# Designing a nanobody against a HicB-family antitoxin

How does a protein take hold of a surface where carboxylates sit beside greasy side chains? The carboxylates are costly to pull out of water, while their nonpolar neighbours are readily buried. Our target, a bacterial antitoxin of the HicB family, poses this problem across its strands, loops and helices.

Here is the target: MKKMLKIPLLLEPQVEGGWTITSPLIPELITEIDKIEELNTCVNDAVLAVFELYADSGKQLPATIRTENTGSPVLFDSLIMAEV

Here is the starting nanobody: QVQLVESGGGVVQPGRSLRLSCAASGSGFRILQMGWYRQAPGKQRELVASIITGTGRTNYADSVKGRFTISRDNSKNTMYLQMNSLKPEDTAVYYCYAYARPRSEEERHLTYAYWGQGTQVTVSS

This is the structural model for those sequences.
């Protein structure tokens, strides 16, 4: 059953460029990106890796992350790279 | 692939210390995070500590804060867990884990989890 998850992320700039990505609510969530456009793909795959870890360990996701409101408006902040 | 080998487990008295080691080997991957889970008999595995390899930032379970210290020696590709002031409730099998990302461009969006085989820590009088 698919559900929409709202996961807080921390994007830390790397000295060589790109970002390290973690979550304050999911300590095991880790990935990195070179370009901001990669964010959704890399985070989705990292979340799947955490799901496999949790399934193997019998651990559940924090209840505050799960959301089932696919028919309701969702406020979300987007990140883009633009010349201004 | 990444292979993880733990060592340093044993039987100790309460209040004593142990140091666990986890050696990582393999090629074609970039390790992003390493850490320790533990599992006591009849209980679920629980996260004990983790370290982000790029920043060195650490995370600890509340039950071990102030007593356990995770660290990593980049020159040896080895992670350590220093466990001080051990208590009987710390008795468990300790598993090293790592999250790693393939270096190939086709797979760089993927993240894989790897586990060691576990090392027993027993704290009893």
């Amino acid at each position: 059953m698919k559900k929409m998850l709202k996961i807080p992320l921390l994007l830390e700039p790397q000295v060589e460029g790109g970002w390290t990505i973690t979550s304050p609510l999911i300590p095991e969530l880790i990935t990195e990106i070179d370009k901001i456009e990669e964010l959704n793909t890399c985070v989705n795959d990292a979340v799947l890796a955490v799901f496999e870890l949790y399934a193997d360990s019998g651990k559940q996701l924090p209840a505050t992350i799960r959301t089932e409101n696919t028919g309701s408006p969702v406020l979300f902040d987007s990140l883009i790279m633009a010349e201004v | 692939q990444v292979q993880l080998v733990e060592s340093g487990g044993g039987v100790v008295q309460p209040g004593r210390s142990l140091r666990l080691s986890c050696a990582a080997s393999g090629s074609g991957f970039r390790i992003l995070q390493m850490g320790w889970y533990r599992q006591a008999p009849g209980k679920q595995r629980e996260l004990v500590a983790s370290i982000i390899t790029g920043t060195g930032r650490t995370n600890y379970a509340d039950s071990v804060k102030g007593r356990f210290t995770i660290s990593r020696d980049n020159s040896k590709n080895t992670m350590y867990l220093q466990m001080n002031s051990l208590k009987p409730e710390d008795t468990a099998v300790y598993y090293c884990y790592a999250y790693a990302r393939p270096r190939s461009e086709e797979e760089r969006h993927l993240t894989y989890a790897y586990w060691g085989q576990g090392t027993q820590v027993t704290v009893s009088s």

Every structure and outcome you will meet is a prediction, with no experiment behind it. Numbering is sequential along each chain, rather than by an antibody scheme, and all mutations are in the binder. We begin without a reliable binding pose.

## Arg57→Ser and Tyr97→Glu

Arg57→Ser in CDR2, paired with Tyr97→Glu in CDR3, underperforms the starting design in silico. Neither design docks convincingly, so contacts cannot tell us why, although added negative charge may suit an acidic target poorly. We keep the starting sequence.

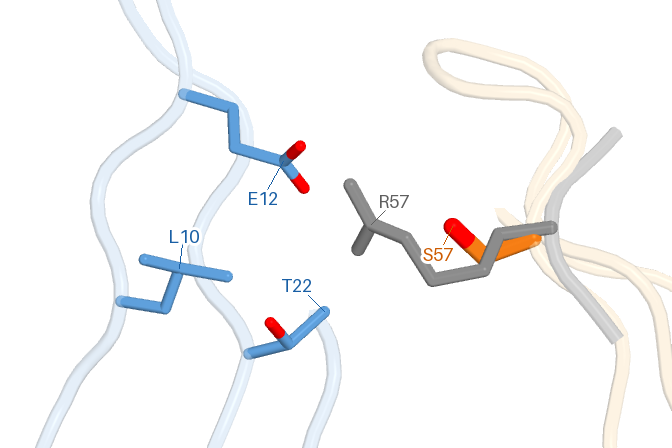
Arg57→Ser near target Leu10, Glu12 and Thr22, with the old side chain gray, the new one orange and target residues blue. Dashes in these pictures mark polar contacts in a single prediction; only those that persist from model to model count as bonds in the text.

## Arg30→Lys and Gly54→Arg

With Arg30→Lys in CDR1 and Gly54→Arg in CDR2, the candidate outperforms the start in silico. A credible pose appears: Lys30 forms a salt bridge with target Glu32, while Arg54 lies against target Gln14 and pairs with Glu16. Matching charges plausibly orient the binder, though this candidate cannot separate the two mutations. Both go forward.

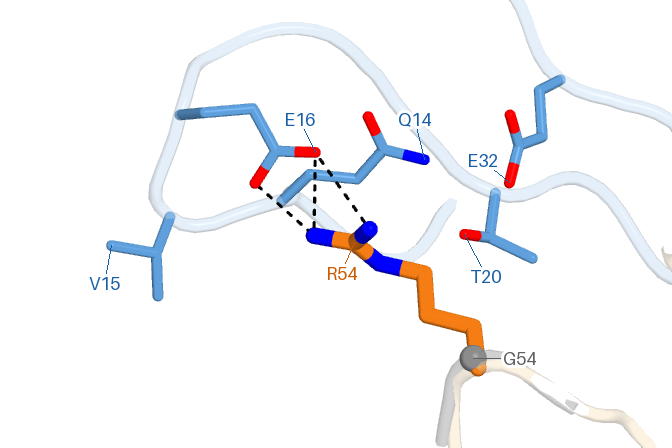
Gly54→Arg with target Gln14, Val15, Glu16, Thr20 and Glu32.

## Leu32→Ile, His109→Tyr and Leu110→Tyr

Combining Leu32→Ile in CDR1 with His109→Tyr and Leu110→Tyr in CDR3 gives a candidate that badly underperforms the best design so far in silico. Leu32 had rested on target Ile30, Thr31 and Glu32, with His109 on the target's Thr41 and Leu110 on its Asp45. Now the pose is uncertain. Earlier branching or bulkier rings could disturb the fit, and we discard all three.

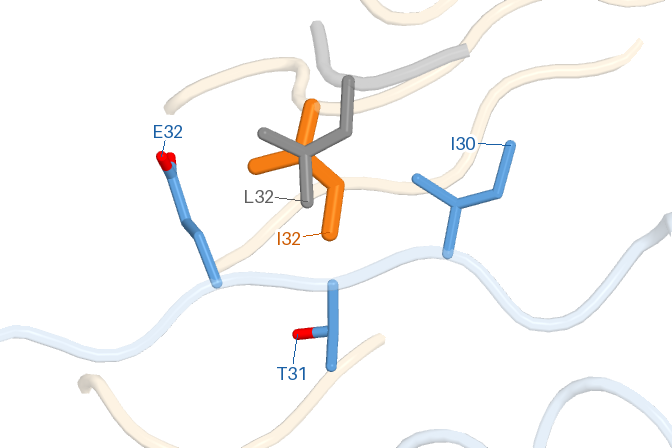
Leu32→Ile beside target Ile30, Thr31 and Glu32.

## Arg54→Trp and Asn59→Ala

In CDR2, Arg54→Trp with Asn59→Ala underperforms in silico. Arg54 had met target Gln14 and Glu16, and Asn59 had touched target Pro27; the candidate has no dependable pose. Tryptophan cannot form the salt bridge and alanine has less reach, so either could contribute. Neither stays.

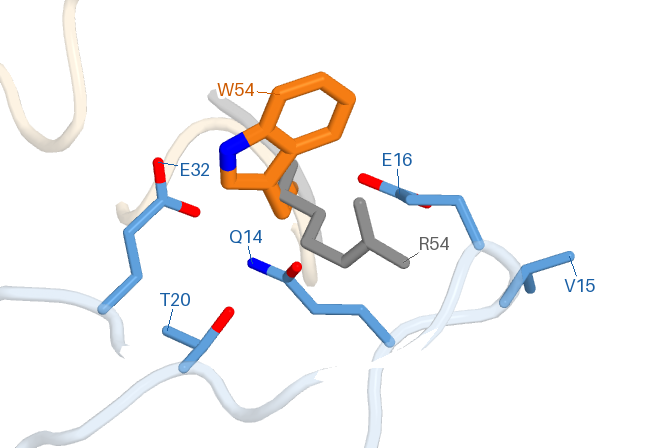
Arg54→Trp with target Gln14, Val15, Glu16, Thr20 and Glu32.

## Arg54→Ile

Arg54→Ile, on its own, underperforms in silico and is dropped. Again the pose becomes unreliable, and this time one mutation is responsible. Isoleucine is short and uncharged, so I infer that arginine's reach to target Gln14 and Glu16 helps anchor this design.

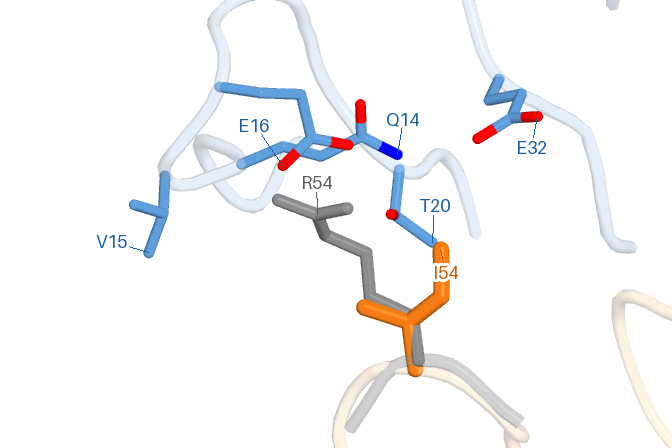
Arg54→Ile with target Gln14, Val15, Glu16, Thr20 and Glu32.

## Thr53→Ile

Next door in CDR2, Thr53→Ile performs about as well in silico as the best design so far. Neither side chain touches the target consistently, so the extra nonpolar surface apparently has nothing to work on. Threonine remains.

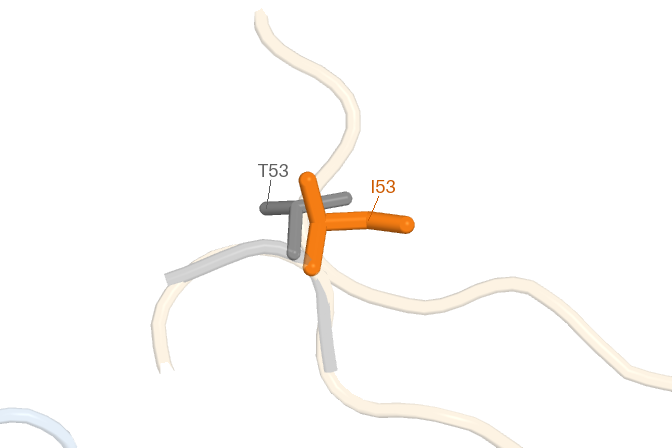
Thr53→Ile, with no target residue near enough to draw.

## Gln33→Ile and Asn59→Trp

Gln33→Ile in CDR1 and Asn59→Trp in CDR2 together make little difference in silico. Ile33 still meets target Ile30 but cannot make glutamine's hydrogen bond to the backbone of target Pro27. Trp59 leans on that proline, as asparagine did. Elsewhere, binder Leu47 reaches target Glu28, while binder Tyr99 leaves target Ala49. Gains and losses may cancel, and the pair is set aside.

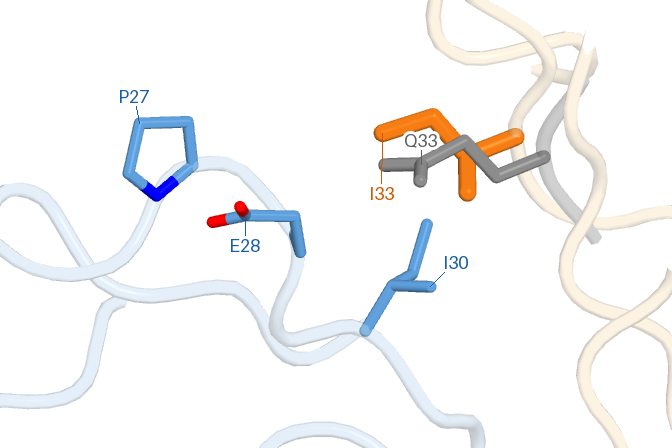
Gln33→Ile near target Pro27, Glu28 and Ile30.

## Tyr99→Phe

Tyr99→Phe in CDR3 outperforms the best design so far in silico by a wide margin. Tyrosine lay against target Glu28, Ile30, Ala49 and Leu53; phenylalanine keeps these and adds Val50. Around it, binder Gln33 meets target Glu28, framework Tyr37 meets target Ser57, and framework Trp115 hydrogen-bonds to target Asp56.

Notice that only a hydroxyl has gone. This patch is mostly hydrocarbon, so the hydroxyl was probably giving up water for little return. We carry Phe99 forward.

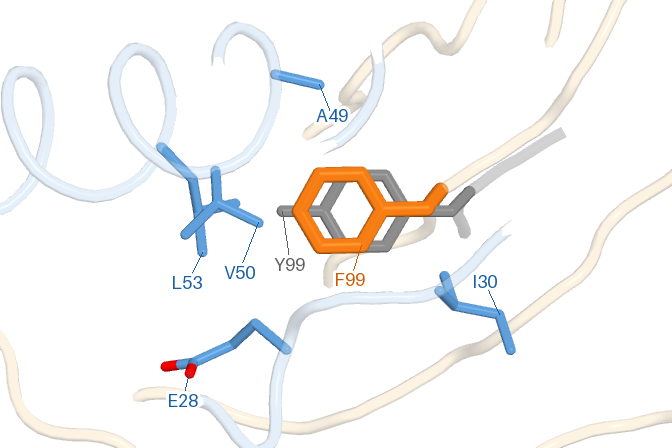
Tyr99→Phe among target Glu28, Ile30, Ala49, Val50 and Leu53.

## Leu110→Lys

Leu110→Lys in CDR3 comes out roughly level in silico. You might expect a salt bridge with target Asp45, but lysine simply rests against it, as leucine did. An opposite charge nearby is no guarantee of pairing, and Leu110 stays.

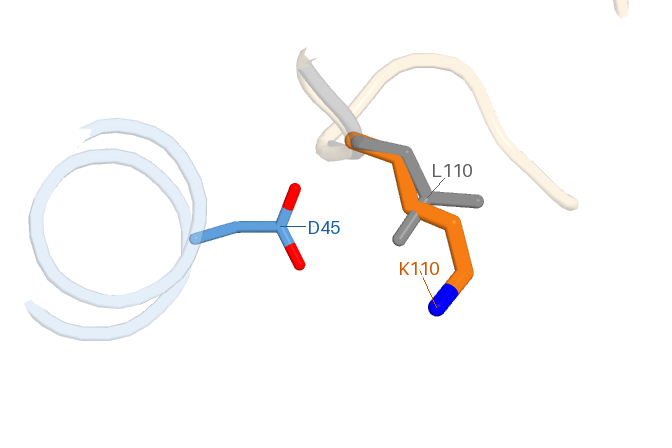
Leu110→Lys beside target Asp45.

## Phe99→Trp

Phe99→Trp underperforms in silico. Tryptophan touches the same target residues and even adds a hydrogen bond to the backbone of target Glu28. Its neighbours shift, however: binder Tyr37 and Arg45 leave target Ser57, and binder Gln33 leaves target Glu28. Binder Tyr37 now meets that glutamate, and binder Ile52 reaches target Thr22. The larger ring may be unsettling the surrounding fit, so we retain phenylalanine.

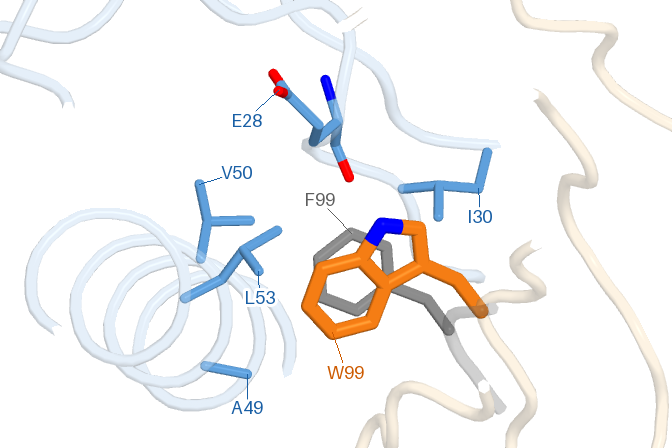
Phe99→Trp among target Glu28, Ile30, Ala49, Val50 and Leu53.

## Gly28→Glu, Thr55→Asn and Phe99→Met

A candidate carrying Gly28→Glu in CDR1, Thr55→Asn in CDR2 and Phe99→Met in CDR3 outperforms the best design so far in silico. Binder position 28 has no stable contact before or after. Asn55 hydrogen-bonds to target Glu12, which threonine only grazed. Met99 holds target Ile30, Ala49 and Val50 but releases Glu28 and Leu53, which gain contacts from binder Tyr97 and Ala113, respectively.

An amide suits a carboxylate, and flexible methionine suits a nonpolar patch, but we cannot divide the credit. All three are adopted.

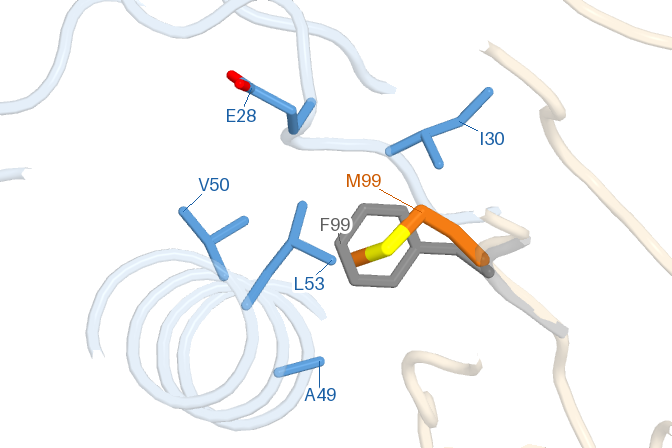
Phe99→Met among target Glu28, Ile30, Ala49, Val50 and Leu53.

## Arg54→Gly, Asn55→Thr and Met99→Tyr

Arg54→Gly, Asn55→Thr and Met99→Tyr restore three starting residues, and the candidate underperforms severely in silico. No trustworthy pose remains. Glycine cannot pair with target Glu16, threonine earlier lacked the bond to target Glu12, and tyrosine brings back its hydroxyl. Binder Lys30 and Glu28, both still present, seem insufficient to compensate. We reject the reversions.

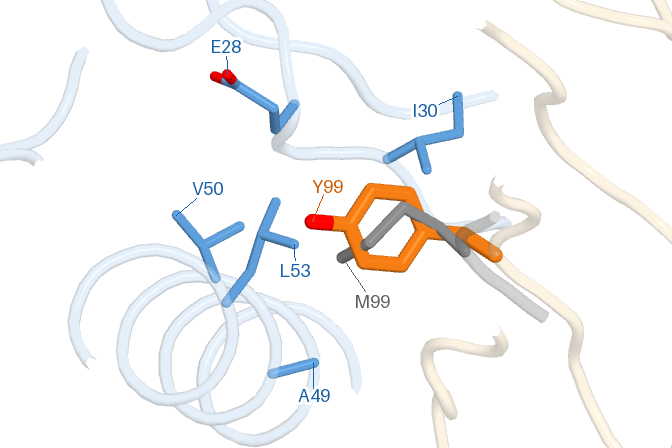
Met99→Tyr with target Glu28, Ile30, Ala49, Val50 and Leu53.

## Leu32→Met

In silico, Leu32→Met in CDR1 essentially ties with the best design so far. Methionine covers target Ile30, Thr31 and Glu32 just as leucine does, and binder Arg101 gains packing against that glutamate. The similarly sized side chains look interchangeable here; we keep leucine.

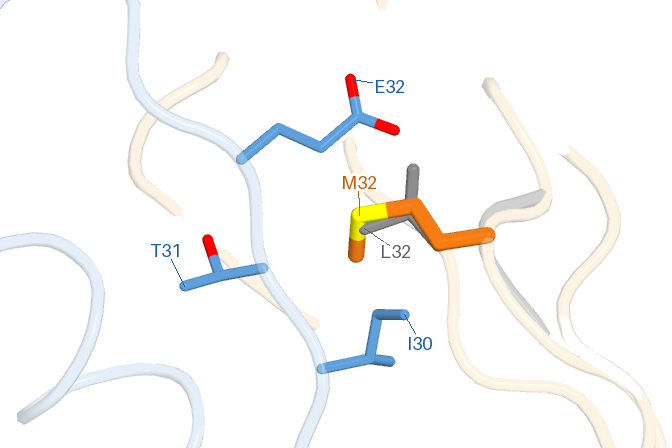
Leu32→Met beside target Ile30, Thr31 and Glu32.

## Thr111→Ile

Thr111→Ile in CDR3 leaves performance in silico about unchanged. Both residues sit on target Ala46 and Ala49. Isoleucine adds target Thr31 but loses the hydrogen bond from its own backbone to target Asp45, which now bonds to binder His109. That looks like an even trade, and threonine stays.

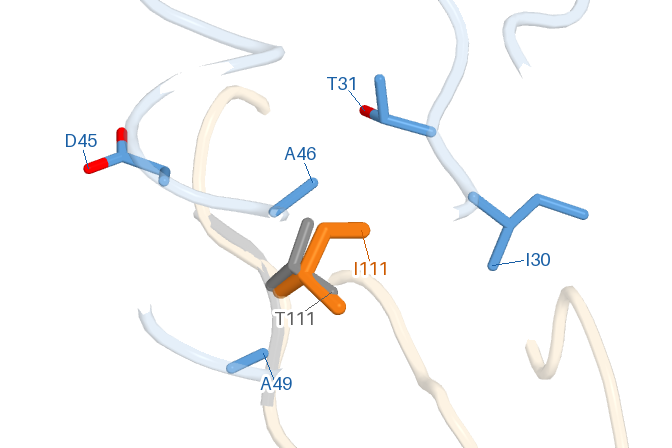
Thr111→Ile with target Ile30, Thr31, Asp45, Ala46 and Ala49.

## Tyr97→Ser, Thr111→Asn and Tyr112→Pro

Together, Tyr97→Ser, Thr111→Asn and Tyr112→Pro in CDR3 greatly underperform in silico. Serine gives up tyrosine's packing on target Glu28 and Leu53, and proline loses a faint contact with target Ala49. Asn111 also leaves Ala49, while adding hydrogen bonds to target Thr31, Asp45 and the backbone of Cys42.

Binder Lys30 gains a salt bridge to target Glu16, but binder Gln33 and Tyr37 lose their hydrogen bonds to target Pro27 and Glu28. The new polar contacts apparently cannot offset the losses, and proline may also distort the loop. None is kept.

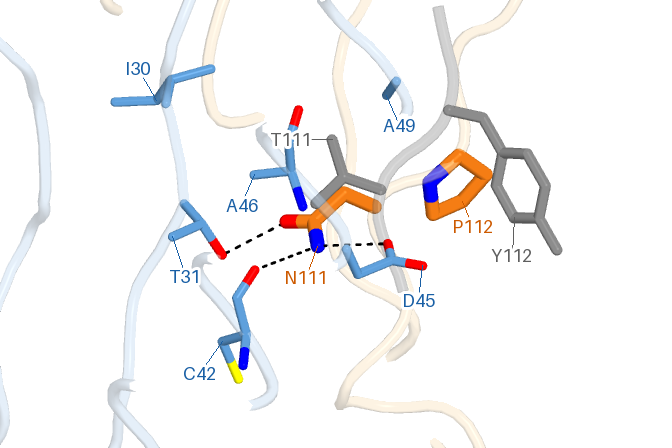
Thr111→Asn and Tyr112→Pro near target Ile30, Thr31, Cys42, Asp45, Ala46 and Ala49.

## Arg54→Pro and Tyr112→Asp

Arg54→Pro in CDR2 with Tyr112→Asp in CDR3 underperforms in silico. Proline touches target Thr20 in place of Gln14 and Glu16, forfeiting the salt bridge. Where tyrosine brushed target Ala49, aspartate sits near target Glu52, a likely repulsion. Binder Met99 also slips off target Val50. Either mutation could be costly, and we keep neither.

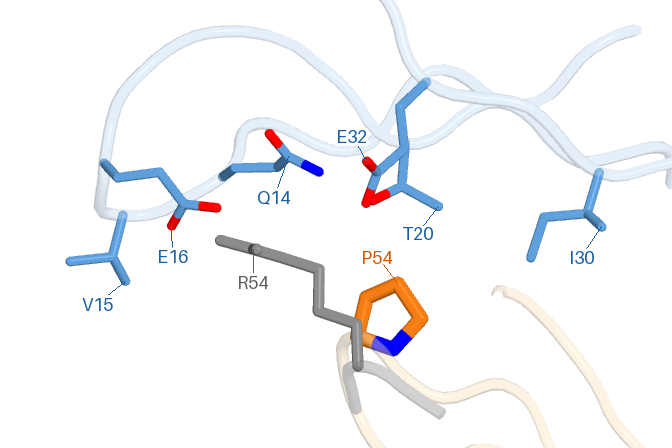
Arg54→Pro with target Gln14, Val15, Glu16, Thr20, Ile30 and Glu32.

## What this target wants

The best design overall carries Gly28→Glu, Arg30→Lys, Gly54→Arg, Thr55→Asn and Tyr99→Met. It far outperforms the start in silico, with a confidently predicted interface.

Here is its sequence: QVQLVESGGGVVQPGRSLRLSCAASGSEFKILQMGWYRQAPGKQRELVASIITRNGRTNYADSVKGRFTISRDNSKNTMYLQMNSLKPEDTAVYYCYAMARPRSEEERHLTYAYWGQGTQVTVSS

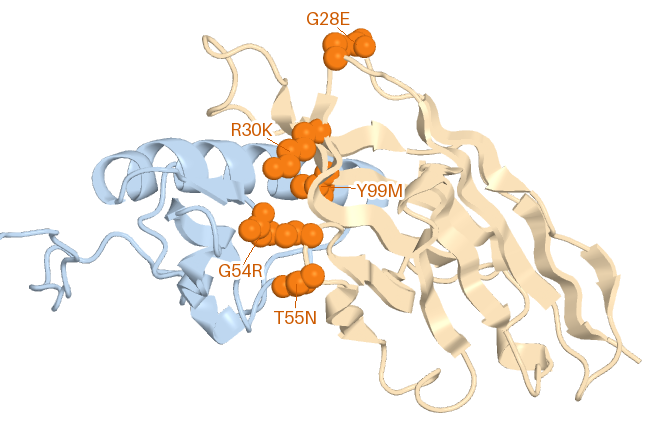
The final complex, with the target pale blue, the binder pale orange and side chains that differ from the start as orange spheres.

The predictions favor positive charges that reach the target's acids. Binder Arg54, paired with target Glu16, has the strongest support. In the final model, binder Lys30 and Arg101 also pair with target Glu32, binder Arg57 with target Glu12, and binder Arg108 with target Asp34. Binder Asn55 offers its amide to target Glu12.

Against target Ile30, Ala49 and Val50, they favor a nonpolar side chain of moderate size at binder position 99, either methionine or phenylalanine. Leucine or methionine serves at binder position 32. Binder Tyr97 and the framework's Tyr37 and Trp115 supply aromatic packing on target Leu53, while binder Gln33 and Thr111 add hydrogen bonds at target Pro27 and Asp45.

The predictions argue against tyrosine or tryptophan at position 99 and against giving up Arg54. More tentatively, since those mutations came in groups, they discourage shrinking Tyr97 or placing an acid near target Glu52. And an added hydrogen bond is no sure gain when the packing around it suffers.